# An antibody Fv against an L7Ae-like protein, one side chain at a time

The target was the 50S ribosomal protein L7Ae-like protein from Clostridia: MLDELKNGRKTVGIKQSLKAVEAGTARLLFIAKDADEKVVGNLKVLAQNSSIEIVYVDTMKQLGKACGIEVGASAACLLK

The starting binder was an antibody Fv: VH: EVQLVQSGAEVKKPGSSVKVSCKASGGSSDLNLYSWVRQAPGQGLEWMGAILLLFDLPNYAQKFQGRVTITADESTSTAYMELSSLRSEDTAVYYCARRNLFRPSPDYWGQGTLVTVSS VL: NFMLTQPHSVSESPGKTVTISCTRSSGSIGSNYVQWYQQRPGSAPTTVIYENTKRPSGVPDRFSGSIDSSSNSASLTISGLKTEDEADYYCQSYAGNVMKAVFGGGTKLTVL

Here is the predicted structure of the unmutated complex.
Amino acid sequence: MLDELKNGRKTVGIKQSLKAVEAGTARLLFIAKDADEKVVGNLKVLAQNSSIEIVYVDTMKQLGKACGIEVGASAACLLK
Amino acid sequence: EVQLVQSGAEVKKPGSSVKVSCKASGGSSDLNLYSWVRQAPGQGLEWMGAILLLFDLPNYAQKFQGRVTITADESTSTAYMELSSLRSEDTAVYYCARRNLFRPSPDYWGQGTLVTVSS
Amino acid sequence: NFMLTQPHSVSESPGKTVTISCTRSSGSIGSNYVQWYQQRPGSAPTTVIYENTKRPSGVPDRFSGSIDSSSNSASLTISGLKTEDEADYYCQSYAGNVMKAVFGGGTKLTVL
Repeated sequence: MLDELKNGRKTVGIKQSLKAVEAGTARLLFIAKDADEKVVGNLKVLAQNSSIEIVYVDTMKQLGKACGIEVGASAACLLK
Repeated sequence: EVQLVQSGAEVKKPGSSVKVSCKASGGSSDLNLYSWVRQAPGQGLEWMGAILLLFDLPNYAQKFQGRVTITADESTSTAYMELSSLRSEDTAVYYCARRNLFRPSPDYWGQGTLVTVSS
Repeated sequence: NFMLTQPHSVSESPGKTVTISCTRSSGSIGSNYVQWYQQRPGSAPTTVIYENTKRPSGVPDRFSGSIDSSSNSASLTISGLKTEDEADYYCQSYAGNVMKAVFGGGTKLTVL
């Protein structure tokens, strides 16, 4: 059940998530609240303008763990 | 089939607290967004808050901020909503609802729990 | 934040078709998924439409949902009305964050 983000079709990181939103393949965007605004700001704006729903997760550590990586993630995206 | 069973009706005095439980069964292990909605007599549905299980991430309606606490226990498939500093206007039926947020999913609703606040 | 406005009541004869509207006050109706719930008297709500147009298992195909960007509204359409369809109907959407729900005020459907 909780493996869907770990094992699902996703992007991890700003660059890949931005690409997915631009390509129209994003279903749901996750952003860590403790991420640097300079890092995530453009992605937030693009997702909002593209009508992509956002979940704000408390920390990059939590998001990285949920994605199955050993480092923090500032953003991740579930694909359609 | 998913079934959500809530704890029984309660009668409470003003100023006290109530904690309502909502237990899931029947294939509910993938339902990760737990929501609480109340309905005062003769009124519509009012969202109180939710918790996203994967991140232990609560979000509360501003009206209830400071008075409501939503928690979940994955090991028992049970969610809880506690409302403190009860007033007579908190008299309502309290519903839990659950869905999978990460894919297309309908909400599944519990049967409701009547909480009556009277002096 | 925004409001979802529904008519207070609608009525129609058995066998006919009714449409219940849900108008969003600000921002686009298409920005967030819309759900529809049926609540019979004395009962808990049940989902009849989710993600704008999808029916849960067990909901008859005479229930349909749609989105209209020009009127900034969602609609629940019930064809072949039966007396058992008499209930309150609520639309619901999300306020930017999918954890924050917004409910319409509800519509009482009477089947005459």

The site combined target strands carrying R27, L28, F30 and V55, a loop carrying E53, the N-terminal residues, and a helix around Q62 and A66. Binder residues take the prefix H: or L: for the heavy or light chain, target residues have none, and numbering is sequential along each chain.

All structures and binding effects described here were computed, and none was measured. Each variant was compared with the template, meaning the best design up to that point.

## CDR-H2 and the CDR3 loops

When H:F55->H was introduced, predicted binding was greatly weakened. This CDR-H2 phenylalanine had rested against F30, V57, Q62, L63 and A66, with a backbone hydrogen bond to Q62. The variant could not be placed reliably, but a smaller, more polar ring probably suited this largely hydrophobic patch poorly.

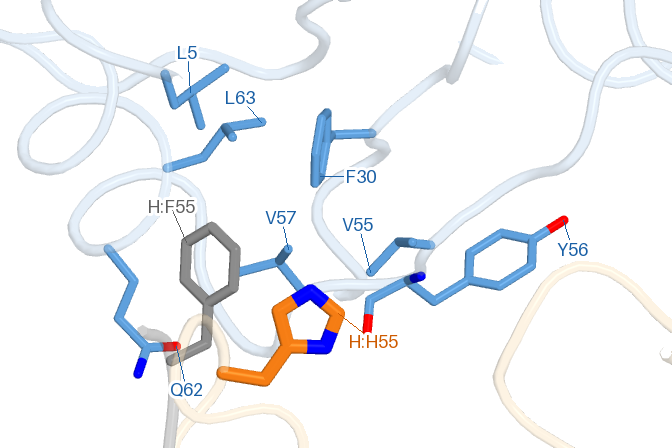
H:F55->H is overlaid on the template's pose near F30, V57 and Q62, with the old side chain gray, the new one orange and target residues blue. Only one of the repeated predictions is pictured each time, with dashes for its possible hydrogen bonds; the text goes by what most predictions agree on, which may be fewer bonds.

With H:L101->W and H:R103->Y, the binder was expected to bind far less avidly. In CDR-H3, the leucine had grazed R27, L28 and V55, and the arginine E4 and R27. No dependable pose emerged. Two aromatic rings may have crowded the loop, though neither could be blamed individually.

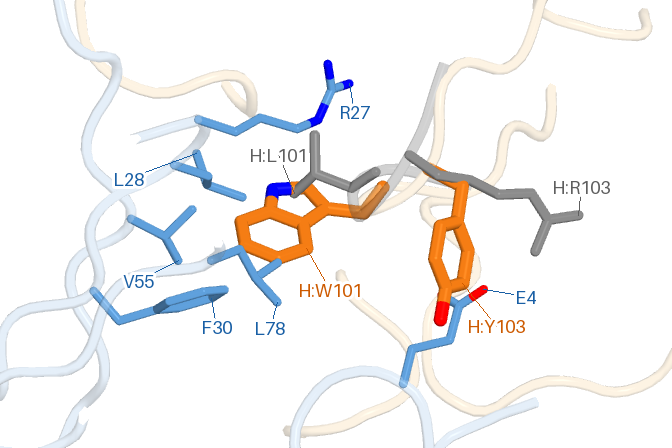
H:L101->W and H:R103->Y are overlaid on the template's pose near E4, R27, L28 and V55.

Once edited by H:F102->V and L:Y94->L, the binder bound much less strongly in the prediction. The phenylalanine had lain against E4, L28, F30 and L78, while the CDR-L3 tyrosine only brushed E53. Without a trustworthy structure, the loss could not be traced to either substitution.

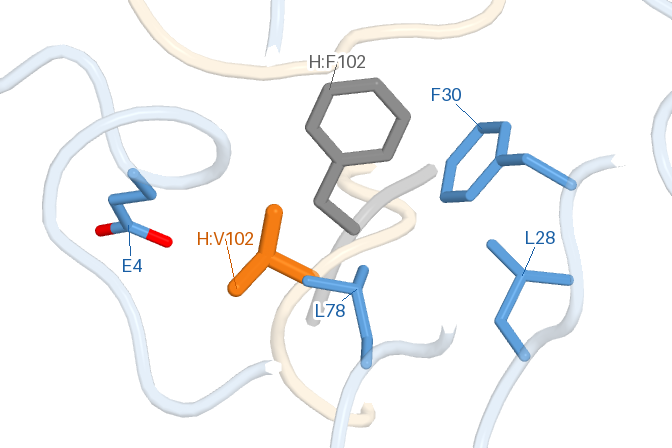
H:F102->V is shown with E4, L28, F30 and L78.

The entry for H:L101->A was a large predicted regression. The leucine's light contacts with R27, L28 and V55 hardly explained so great a loss, and the alanine variant had no reliable pose. Leucine may have filled space or supported the loop in a way that a methyl group could not.

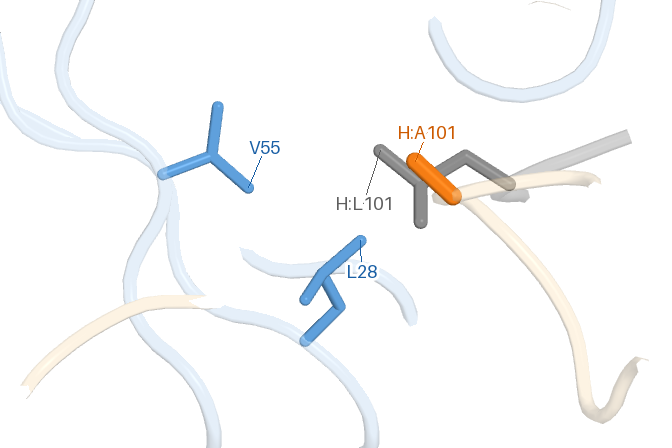
H:L101->A is shown with L28 and V55.

## CDR-H1 and CDR-H3

When H:S29->A was introduced, predicted binding was essentially unchanged, and the template was retained. The CDR-H1 serine had just reached M1, and alanine made no lasting contact, suggesting that the hydroxyl contributed little in this template.

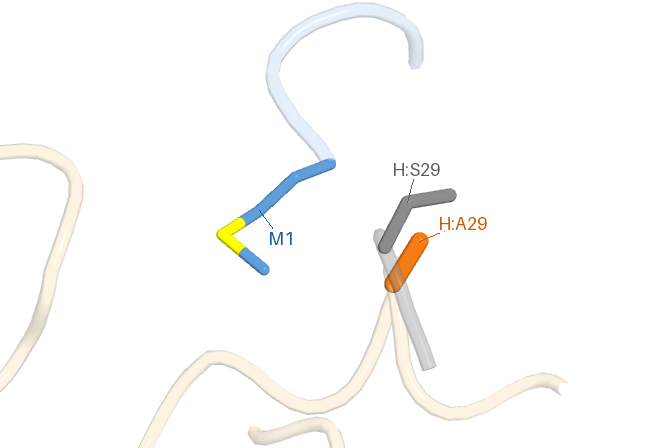
H:S29->A is shown beside M1.

With H:D30->N and H:L101->F, the binder was expected to hold the target far less tightly. The aspartate had no stable partner on the target, and the leucine had skimmed the strands. The variant's position was uncertain. A rigid ring may have fitted the leucine's space badly, but the pair did not separate the two effects.

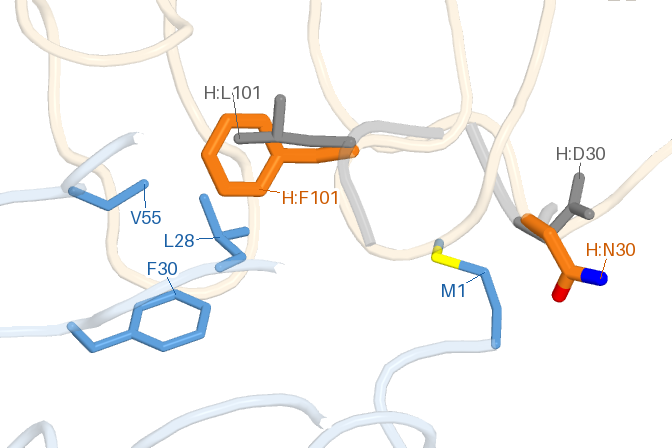
H:D30->N and H:L101->F are overlaid on the template's pose near M1, L28, F30 and V55.

## CDR-H3 and the light-chain edge

After H:F102->I and L:S31->F, the binder was predicted to bind far more strongly, and this variant became the template. The isoleucine kept contact with E4, gave up the ring's packing against L28, F30 and L78, and made a backbone hydrogen bond to R27. In CDR-L1, the serine had only brushed S51 and E53, whereas phenylalanine lay against Q48.

Elsewhere, H:L31 settled against E4 and F30, and H:D30 came close to the similarly charged D3. A smaller residue at H:102 may have made room for CDR-H1 while the new light-chain ring added buried surface, but neither substitution was tested alone.

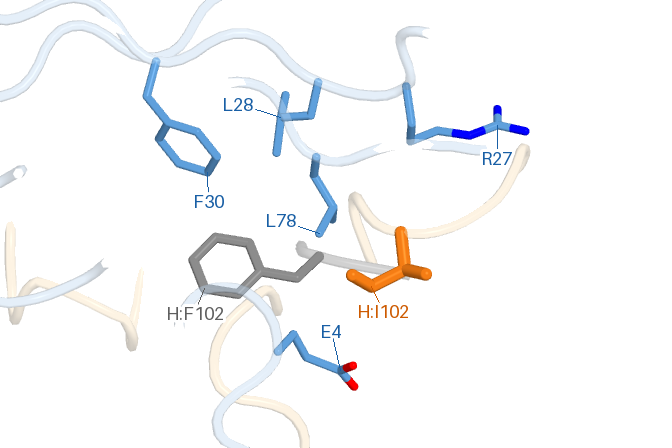
H:F102->I is shown with E4, R27, L28, F30 and L78.

L:V98->M registered as a large computed regression. Both CDR-L3 residues made a main-chain hydrogen bond with I54, but valine packed against E53 and methionine against V55. L:N32, L:Y33 and L:Y94 gained contacts with E53, while the heavy chain lost the H:R99 salt bridge to E53 and the packing of H:L52 on V55 and H:L31 on E4. The longer side chain seemed to shift the fit at the heavy chain's expense.

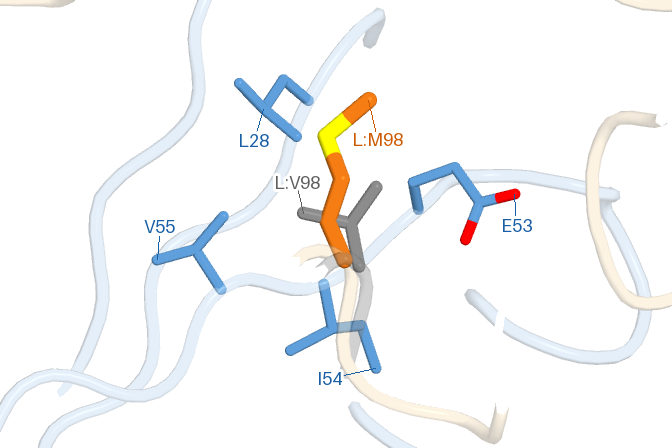
L:V98->M is shown with E53, I54 and V55.

When H:L101->Q and L:G96->M were introduced, modelled binding fell sharply. In this template the leucine sat against L28, and the CDR-L3 glycine lightly touched I54 and Y56. No reliable complex was obtained. Either a polar amide beside L28 or new bulk in place of glycine could have been responsible.

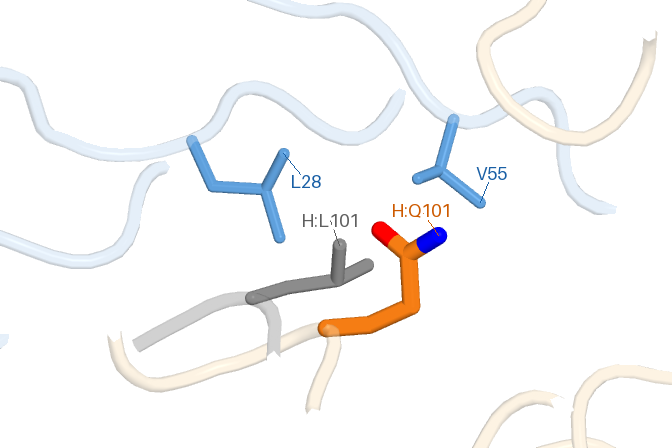
H:L101->Q is shown with L28 and V55.

## The target's N-terminus

With H:D30->N, the binder was expected to bind more avidly, and the substitution was carried forward. Aspartate had packed against M1 and D3 and hydrogen-bonded to the E4 backbone, but its negative charge lay close to that of D3. Asparagine kept those contacts and added a hydrogen bond to D3 and a main-chain bond with L2. H:S28 also bonded to the L2 backbone, H:I102 reached L78, and L:F31 reached N49.

The neutral amide probably relieved repulsion while supplying a hydrogen-bond donor. The same substitution had earlier been part of a losing pair on another template, which showed how little a pair can say about its members.

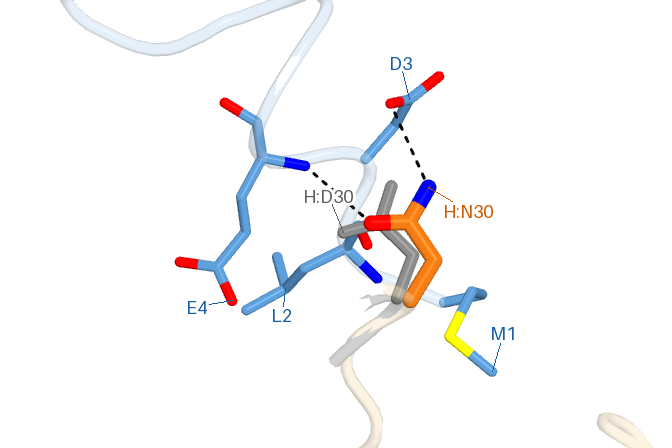
H:D30->N is shown with M1, L2, D3 and E4.

Once edited by H:N30->W, the binder was predicted to bind much less strongly. Tryptophan lay against M1, E4 and L5 and hydrogen-bonded to E4, but gave up the bonds to L2 and D3. The neighbours suffered too: H:S28 lost its bond to L2, H:S29 its bond to E4, and H:L31 its packing on E4. The large ring apparently disrupted a closely fitted polar network.

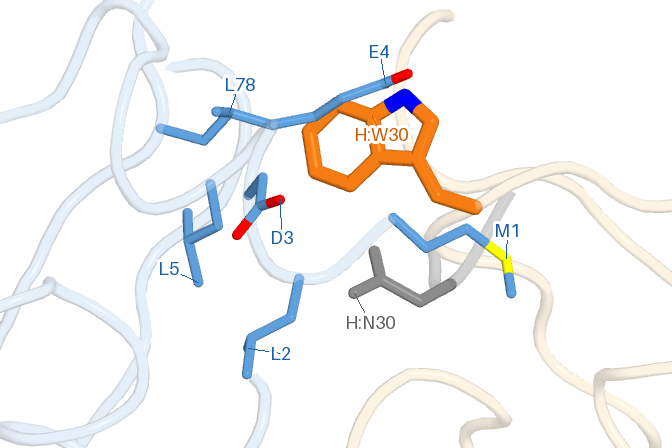
H:N30->W is shown with M1, L2, D3, E4 and L5.

## The hydrophobic face

The entry for H:F55->Y was a large predicted step backward. Phenylalanine had contacted F30, V57, Q62, L63 and A66, of which tyrosine kept only A66. H:S28 also lost its hold on M1 and L2, and H:S29 its bond to E4. As with histidine, the likely lesson was that this patch tolerated added polarity poorly, although the hydroxyl may also have lacked room.

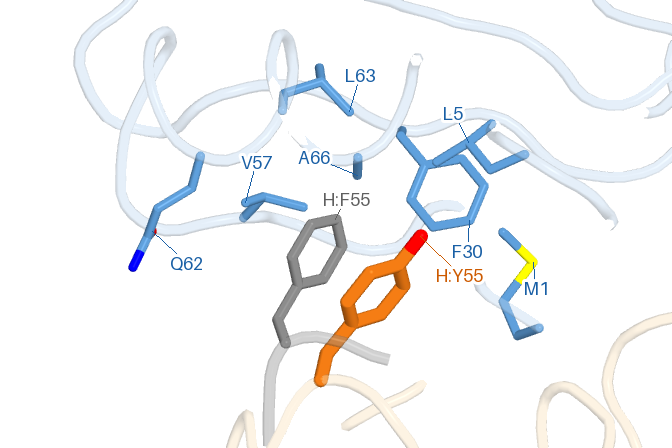
H:F55->Y is shown with F30, V57, Q62, L63 and A66.

When H:L101->Y was introduced, computed binding was much weaker. Leucine had packed against L28 and made a backbone hydrogen bond to R27, whereas the tyrosine variant had no credible pose. Since both alanine and tyrosine lost as single substitutions, the position appeared to need a medium-sized aliphatic side chain.

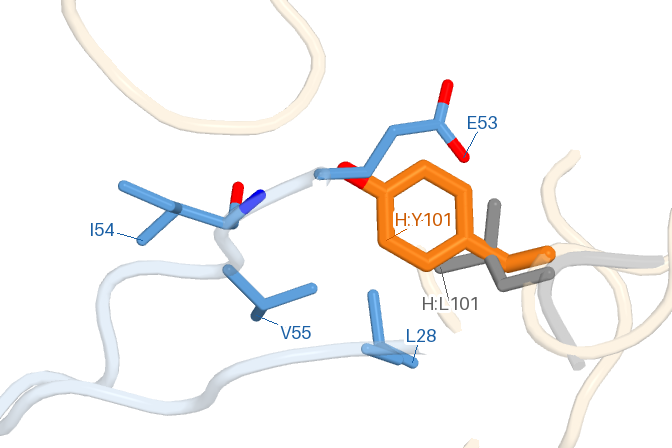
H:L101->Y is overlaid on the template's pose near L28, E53, I54 and V55.

## The heavy-chain loops around M1 and E4

With H:L31->F, the binder was expected to bind less avidly. Leucine had rested on E4 and F30, while phenylalanine met L28 and L78 instead. The main-chain bonds from H:S28 and H:N30 to L2 disappeared, as did the bond from H:S29 to E4. Accommodating the ring probably pulled CDR-H1 out of register.

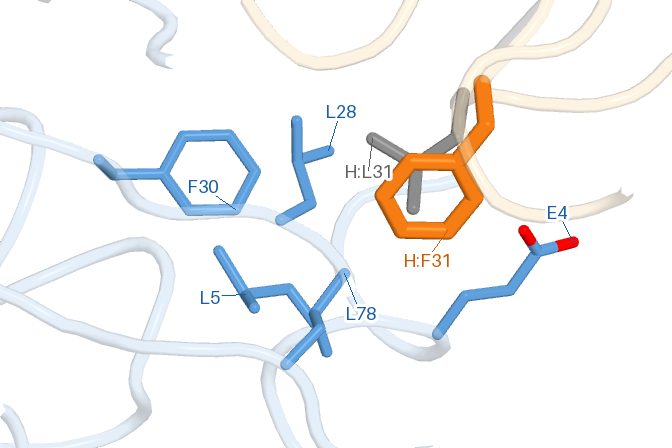
H:L31->F is shown with E4, L28, F30 and L78.

After H:S28->L, the binder bound less strongly in the model. Leucine preserved both the serine's packing against M1 and its main-chain bond with L2. The only loss was the distant contact between L:F31 and N49, so the contacts offered no clear explanation.

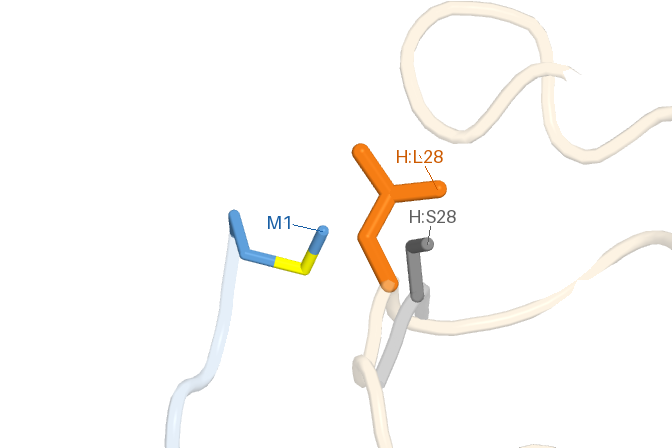
H:S28->L is shown beside M1.

H:I102->A registered as a predicted improvement and gave the new template. Alanine still touched E4 but lacked the isoleucine's packing on L78 and backbone bond to R27. H:S29 gained packing against E4, while H:F55 lost Q62, L:F31 lost N49, and H:L101 lost its backbone bond to R27. These changes did not readily account for the gain, though a smaller side chain may have eased crowding near E4.

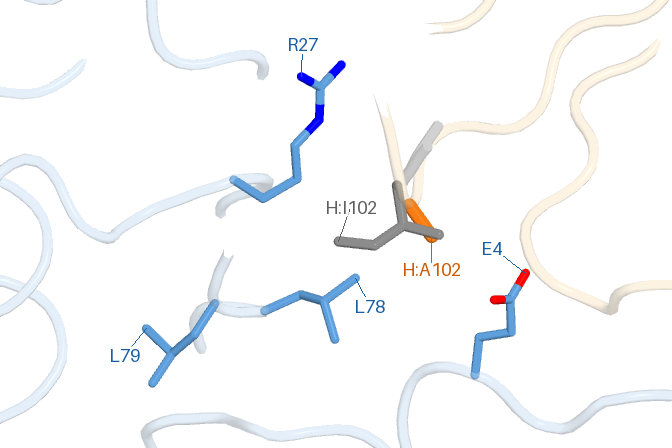
H:I102->A is shown with E4, R27 and L78.

When H:L54->F and H:R103->E were introduced, predicted binding was weakened. The CDR-H2 leucine had contacted L5 and F30, and phenylalanine exchanged F30 for A66. Arginine had formed a salt bridge with E4, whereas glutamate merely grazed R27. H:F55 regained Q62, but E4 lost its packing with H:S29 and its hydrogen bond from H:N100. Charge reversal beside E4 was a plausible cause, although the ring's share remained unknown.

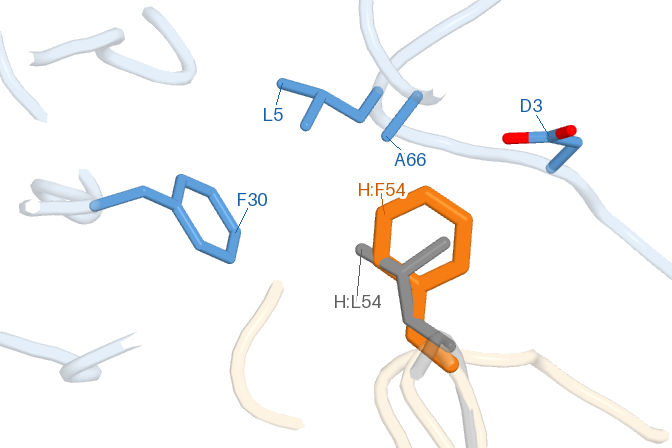
H:L54->F is shown with L5, F30 and A66.

## The whole interface

The best design combined H:D30->N, H:F102->A (by way of isoleucine) and L:S31->F. It had a confidently modelled interface and was predicted to bind far better than the start.

Its sequence was: VH: EVQLVQSGAEVKKPGSSVKVSCKASGGSSNLNLYSWVRQAPGQGLEWMGAILLLFDLPNYAQKFQGRVTITADESTSTAYMELSSLRSEDTAVYYCARRNLARPSPDYWGQGTLVTVSS VL: NFMLTQPHSVSESPGKTVTISCTRSSGSIGFNYVQWYQQRPGSAPTTVIYENTKRPSGVPDRFSGSIDSSSNSASLTISGLKTEDEADYYCQSYAGNVMKAVFGGGTKLTVL

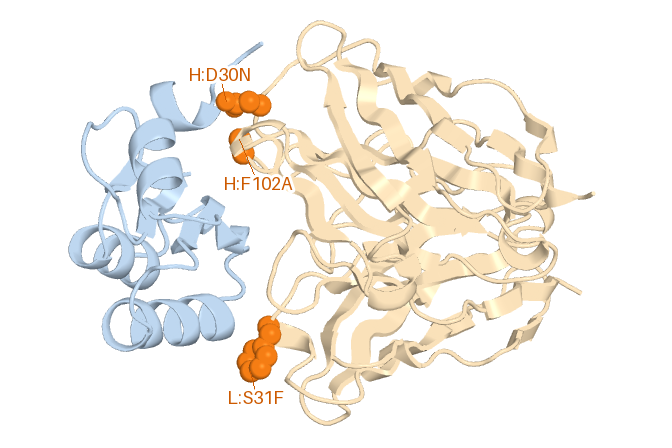
The final complex is shown with the target pale blue, the binder pale orange and the side chains that differ from the start as orange spheres.

On the target's hydrophobic face, the predictions favored closely sized nonpolar side chains: phenylalanine at H:55 against F30, V57 and A66, leucine at H:101 against L28, and leucine at H:31 against E4, L28 and F30. At the N-terminus they favored a neutral hydrogen-bonding asparagine at H:30, serine at H:28 and a small residue at H:102. On the light chain, valine was preferred to methionine at L:98 beside E53. An aromatic ring at L:31 against Q48 and a positive charge at H:103 facing E4 also belonged to the favored design, though both were tested only in pairs.

The predictions argued against polar rings at H:55, much smaller or aromatic residues at H:101, negative charge beside D3, and extra bulk where CDR-H1 followed the target's backbone.